The target is a helix-turn-helix type 11 domain-containing protein from Chryseobacterium.

Target sequence: MQDFIDSTDQKKTRKIILLKQLLTFLKMKRSKELVEKRKDFVNDYVKRNQDKQMKVIVTELTEMLFLSERTIYNIIQE

Starting nanobody, numbered sequentially along the chain: QVQLQESGGGLVQAGGSLRLSCAASGYTPGIFGTGWYRQAPGKEREFVAAIVNSDDTDYADSVKGRFTISRDNAKNTVYLQMNSLKPEDTAVYYCAARKNLPSRTLYWGQGTQVTVSS

In silico complex, binder last:
Amino acid sequence: MQDFIDSTDQKKTRKIILLKQLLTFLKMKRSKELVEKRKDFVNDYVKRNQDKQMKVIVTELTEMLFLSERTIYNIIQE
Amino acid sequence: QVQLQESGGGLVQAGGSLRLSCAASGYTPGIFGTGWYRQAPGKEREFVAAIVNSDDTDYADSVKGRFTISRDNAKNTVYLQMNSLKPEDTAVYYCAARKNLPSRTLYWGQGTQVTVSS
Repeated sequence: MQDFIDSTDQKKTRKIILLKQLLTFLKMKRSKELVEKRKDFVNDYVKRNQDKQMKVIVTELTEMLFLSERTIYNIIQE
Repeated sequence: QVQLQESGGGLVQAGGSLRLSCAASGYTPGIFGTGWYRQAPGKEREFVAAIVNSDDTDYADSVKGRFTISRDNAKNTVYLQMNSLKPEDTAVYYCAARKNLPSRTLYWGQGTQVTVSS
């Protein structure tokens, strides 16, 4: 079995790793902005719909944001 | 109009696995993401899992670690891999897709039956 990796293959692998790291960083930055916007949306929706039972509000929010009930409740309790 | 078609449901023994598919067709500008809901007899429909355009996912607590949602953009298809199935997972599973806010448009598939026998 050949135990080496070709130097060209090592360079390609490192480039792929760096690209994945950059993509992860960009996703994290966008995710932080998205998290703040959804927190604002959730809190506003709760305030505007206080005539409904909380379970109903949470169910509606899962459908609008595609988040679990646990995540919705966590946002509300922050 | 988006049309969603679920497939992959059926009867399976407890501990078994199934993979559900949700294939989307039709003109769908601005689709934000795809989710799975389920409804057992006598119960309200509940959130199971969702994946959004950023590839962020969320899962109901009852399925975390057992179910995995994934997406194949080339096929316009979202999958729900269901492992370690339990009788309490028995339900009709519905695929749902929605447009970005502020739109409240939500599309539903017809549902696929999953039955887990003990």

All structures and rankings here were computed, and none was measured in an assay.

## Variant 1

A50R/Y59D/R98I/L106K ranked far worse than the starting design, the initial parent sequence. Binder A50, R98 and L106 had all rested against target F66, while Y59 only grazed target S68. The variant could not be placed reliably on the target. Charges beside an aromatic ring may have been costly, but no mutation could be singled out.

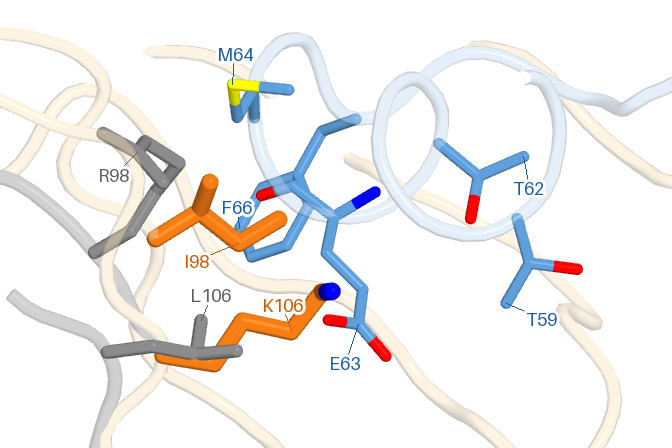
L106K and R98I overlaid on the parent's pose near target E63, M64 and F66, with old side chains gray, new ones orange and target residues blue. These views use one predicted model apiece and draw its polar contacts as dashes; the discussion ignores those that don't recur across predictions.

## Variant 2

R98A, in CDR3, also ranked far worse. The arginine had hydrogen-bonded to the backbone of target E63 and M64 and lain against M64 and F66. Alanine's side chain cannot make such bonds, which may explain why no dependable complex emerged from this parent sequence.

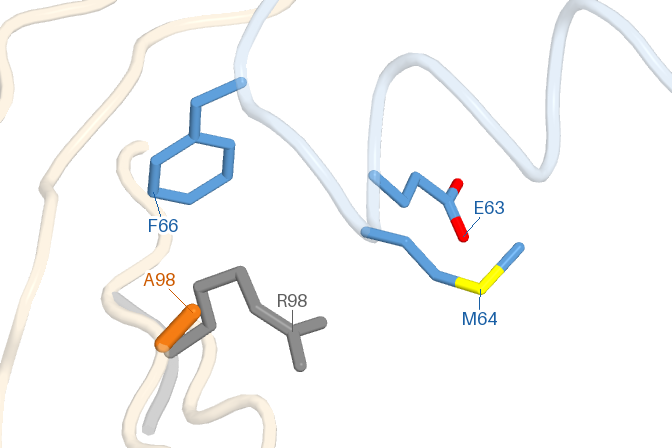
R98A overlaid on the parent's pose, with target E63, M64 and F66.

## Variant 3

With A50V/S54P/D56N/L101F, the design ranked far worse, and its binding mode was unresolved. Binder A50 had touched target F66 and L101 had touched target F41, whereas S54 and D56 had no lasting contacts. Extra bulk or a proline-stiffened CDR2 could have been responsible.

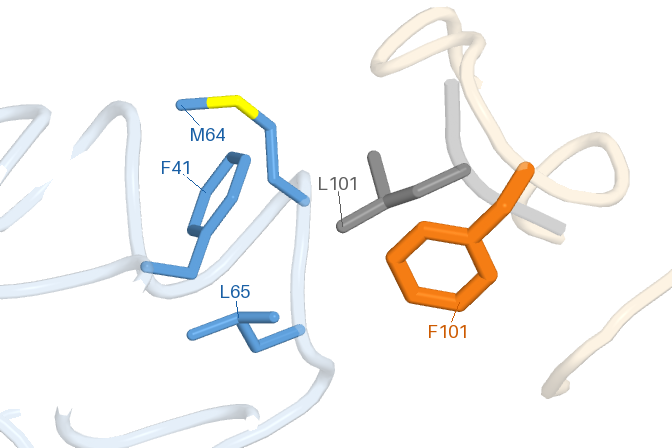
L101F overlaid on the parent's pose, with target F41, M64 and L65.

## Variant 4

D58K ranked far worse. This CDR2 aspartate had sat against target L67 and S68, hydrogen-bonding to the S68 backbone and the side chains of S68 and T71. The longer, positive lysine cannot accept hydrogen bonds, a likely reason the prediction found no convincing complex.

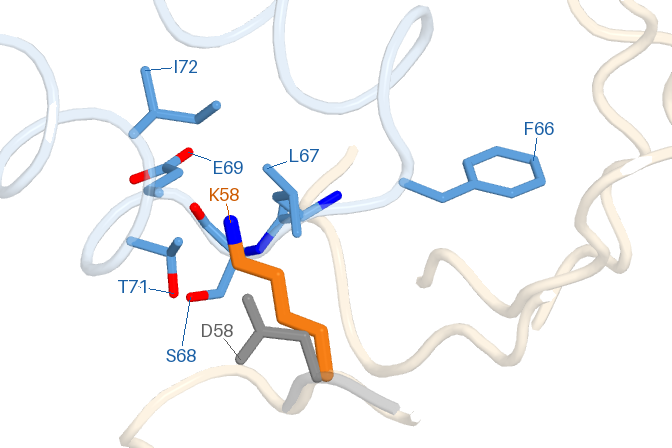
D58K overlaid on the parent's pose, with target L67, S68 and T71.

## Variant 5

D58F likewise ranked far worse, with no trustworthy placement. Phenylalanine offered nonpolar surface for target L67 but no partner for the S68 and T71 hydroxyls. Together with D58K, this suggested that the site needed a compact hydrogen-bond acceptor.

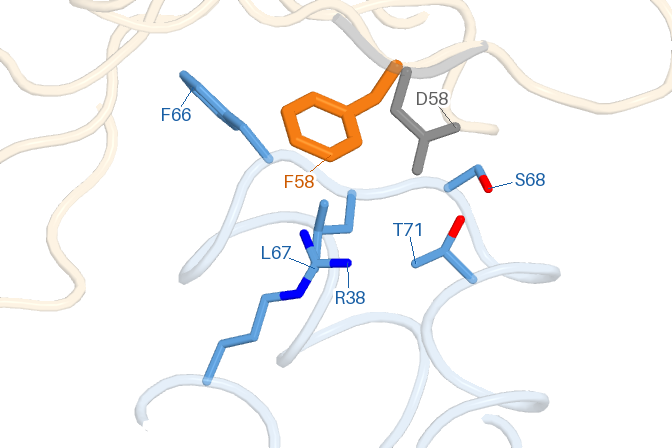
D58F overlaid on the parent's pose, with target L67, S68 and T71.

## Variant 6

L106A ranked better and became the parent sequence. The CDR3 leucine had leaned on target E63 and F66, while alanine made no persistent contact. Binder Y37 now reached F66, and P102 replaced L101 against target F41. Binder R98 lost its hydrogen bond to the M64 backbone. Removing bulk apparently let the neighbors settle more favorably.

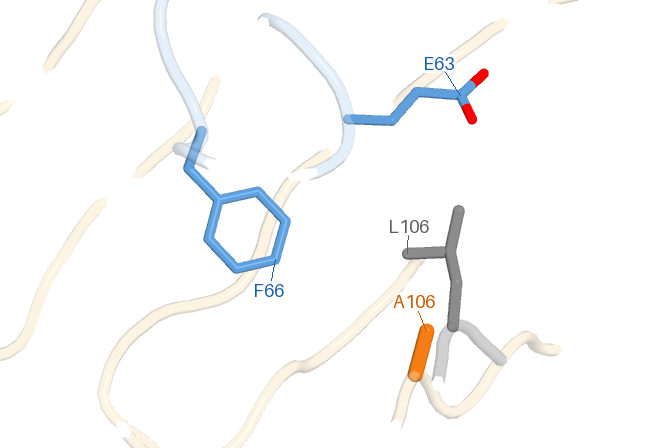
L106A, with target E63 and F66.

## Variant 7

The combination D58K/R98N/R104P/A106L ranked far worse, leaving the pose uncertain. It removed binder D58's bonds to target S68 and T71, shortened the arginine bonded to target E63, put proline at a noncontacting CDR3 position and restored the leucine. D58K had been damaging alone and may have been enough here.

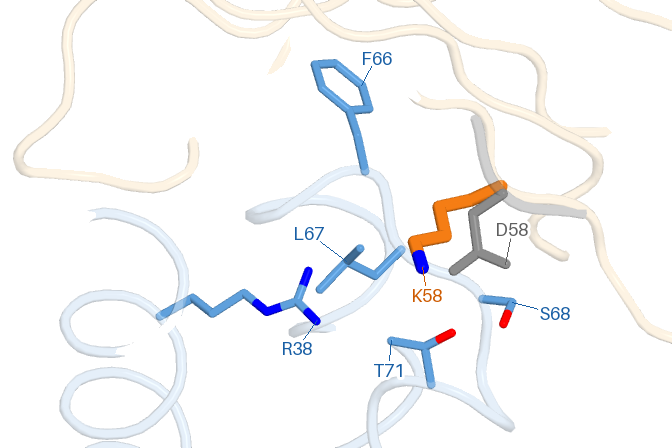
D58K overlaid on the parent's pose, with target L67, S68 and T71.

## Variant 8

R98A, now alongside A106, ranked better and was carried forward. Alanine kept the contact with target F66 but gave up those with E63 and M64, and binder Y37 left F66. Binder S103 gained a backbone-to-backbone hydrogen bond with target M64.

Only position 106 distinguished this design from variant 2, so the effect of R98A depended on it. Trimming both side chains plausibly allowed CDR3 to lie differently against the target.

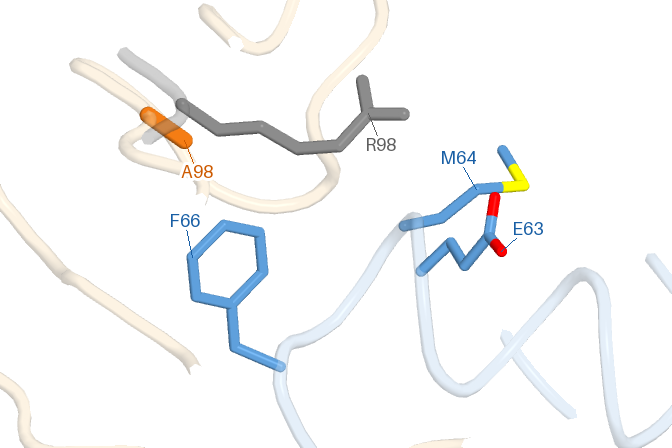
R98A, with target E63, M64 and F66.

## Variant 9

G33R, in CDR1, ranked far worse. The glycine had only brushed target F66, and with arginine no reliable arrangement was found. A long, charged side chain probably fitted poorly beside that ring.

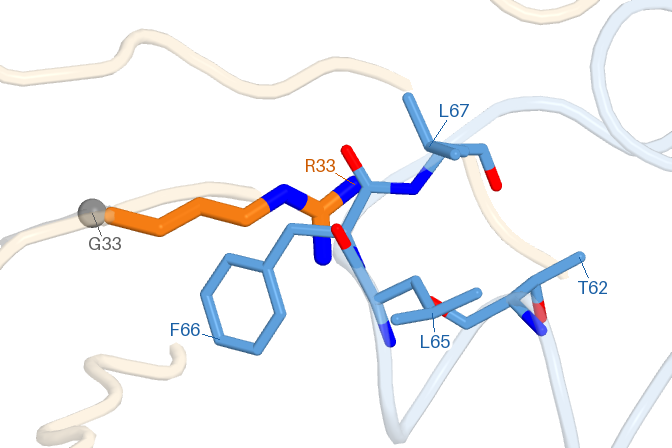
G33R overlaid on the parent's pose, with target L65, F66 and L67.

## Variant 10

G35W also ranked far worse and left the complex ill-defined. This CDR1 glycine had likewise skimmed target F66. Tryptophan can pair well with phenylalanine, but here it probably filled space that F66 needed.

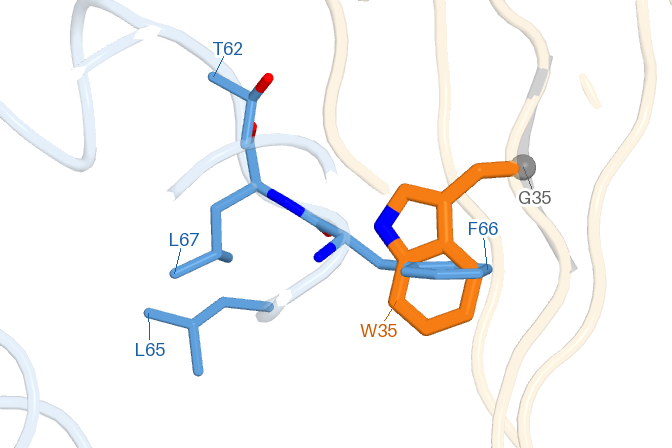
G35W overlaid on the parent's pose, with target L65, F66 and L67.

## Variant 11

S103A ranked about the same, so the parent sequence stayed. The CDR3 backbone bond to target M64 survived, as expected for an interaction that does not use the serine hydroxyl. Alanine added a nonpolar contact with M64, without evident benefit.

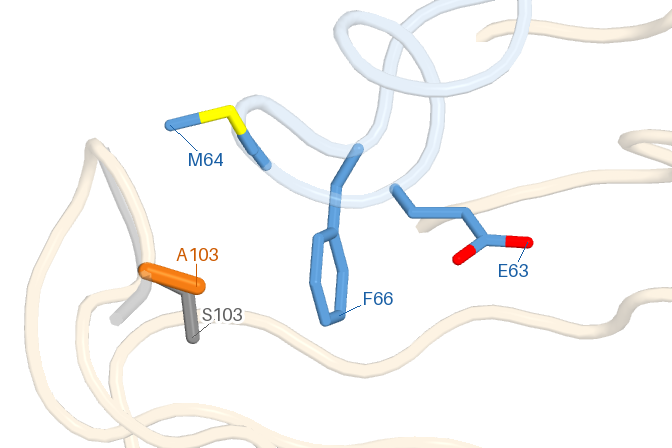
S103A, with target E63, M64 and F66.

## Variant 12

T34I left the ranking essentially unchanged and was not kept. Threonine and isoleucine both made only glancing contact with target F66, suggesting that this CDR1 side chain contributed little to the interface.

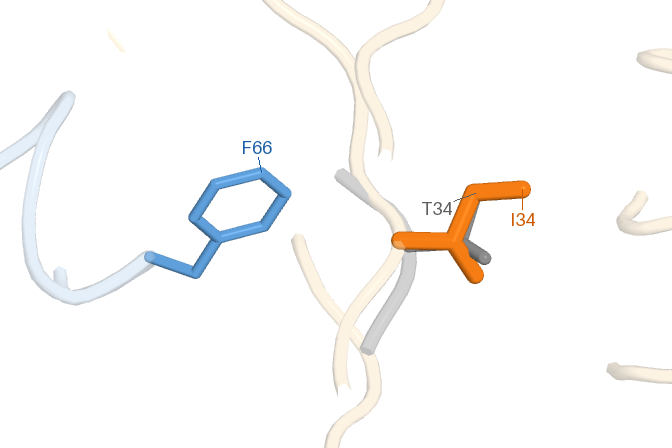
T34I, with target F66.

## Variant 13

V52S ranked far worse, and the binder could not be positioned with confidence. The CDR2 valine had no steady contact with the target, so contacts did not explain the result. It may have supported the binder's own loops.

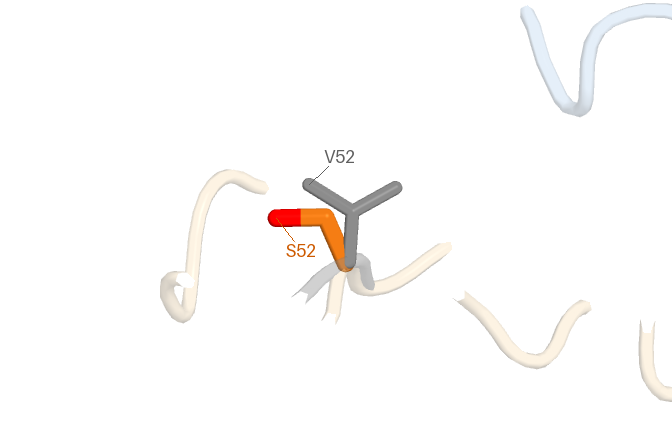
V52S overlaid on the parent's pose, with no target residue close enough to show.

## Variant 14

F32Y/G33W/T34I/A50Y ranked far worse, yielding no credible complex. Binder F32 had made no lasting contact, G33 and T34 had grazed target F66, and A50 had rested on it. T34I had been neutral alone, so crowding by the large rings at 33 and 50 was a reasonable but untested explanation.

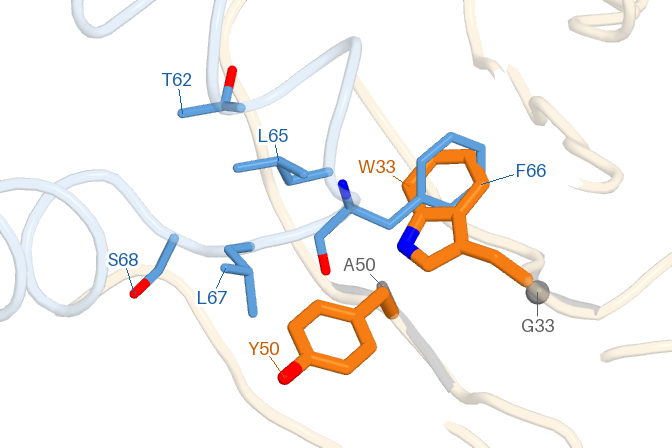
A50Y and G33W overlaid on the parent's pose, with target L65, F66 and L67.

## Variant 15

F32L/G33N/S54E/D56E ranked better and became the parent sequence. Binder N33 pressed against target F66, which glycine had scarcely reached. Binder E54 formed a salt bridge with target K27, where serine had made no stable contact. Positions 32 and 56 still had no regular partner.

Elsewhere in the binder, V52 and A106 gained contact with F66 as A98 lost it, and P102 reached target L65. A closer fit around F66 and the new charge pair could both have helped, but no mutation was tested alone.

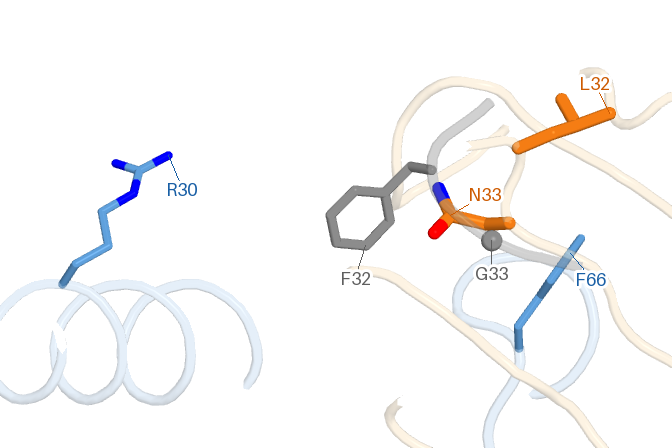
G33N and F32L, with target R30 and F66.

## Variant 16

G35A/E54I/D58P/R104L ranked far worse, with no well-defined pose. It added a methyl beside target F66, removed the groups that had bonded to target K27, S68 and T71, and replaced the arginine lying against target M64. Losing binder D58 was a likely contributor, given the earlier results there.

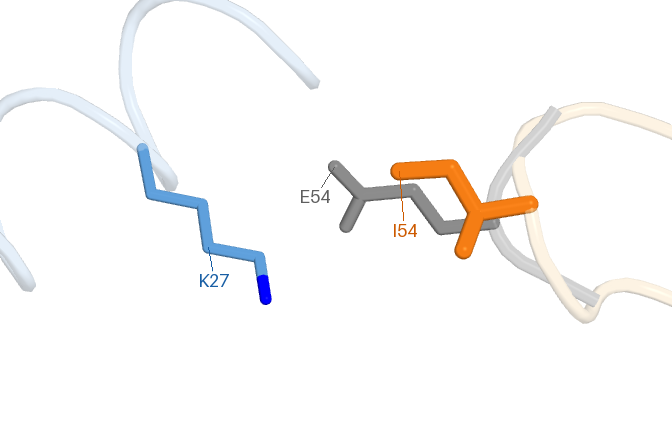
E54I overlaid on the parent's pose, with target K27.

## The final design

Variant 15 was the best overall, carrying F32L/G33N/S54E/D56E/R98A/L106A. It ranked far better than the start and had a confidently predicted interface.

Final sequence: QVQLQESGGGLVQAGGSLRLSCAASGYTPGILNTGWYRQAPGKEREFVAAIVNEDETDYADSVKGRFTISRDNAKNTVYLQMNSLKPEDTAVYYCAAAKNLPSRTAYWGQGTQVTVSS

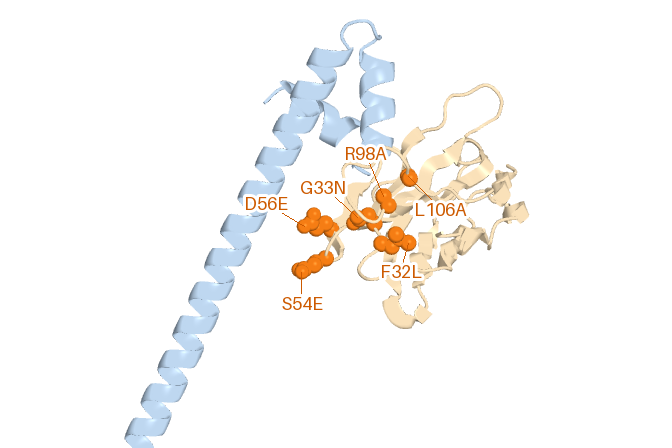
The final complex, with the target pale blue, the binder pale orange and side chains that differ from the start as orange spheres.

## What the target wants

The predictions favored a close fit around target F66, supplied by binder N33, F47, A50, V52, L101 and A106. Alanine was preferred at 106, and at 98 once 106 had been trimmed. The rest of CDR3 covered target F41, M64 and L65, with the backbone of position 103 bonded to M64.

Around that core, the models favored aspartate at binder 58 for target S68 and T71. Glutamate at 54 complemented target K27, though its individual value was not established. In the framework, R45 paired with target E63, D61 paired with target R70, and Y37 bonded to the T62 backbone. These framework residues were never varied.

The predictions argued against replacing D58, putting serine at 52, or introducing very large side chains at 33 or 35. Larger residues at 50 appeared only in poorly ranked combinations, so alanine remained the cautious choice.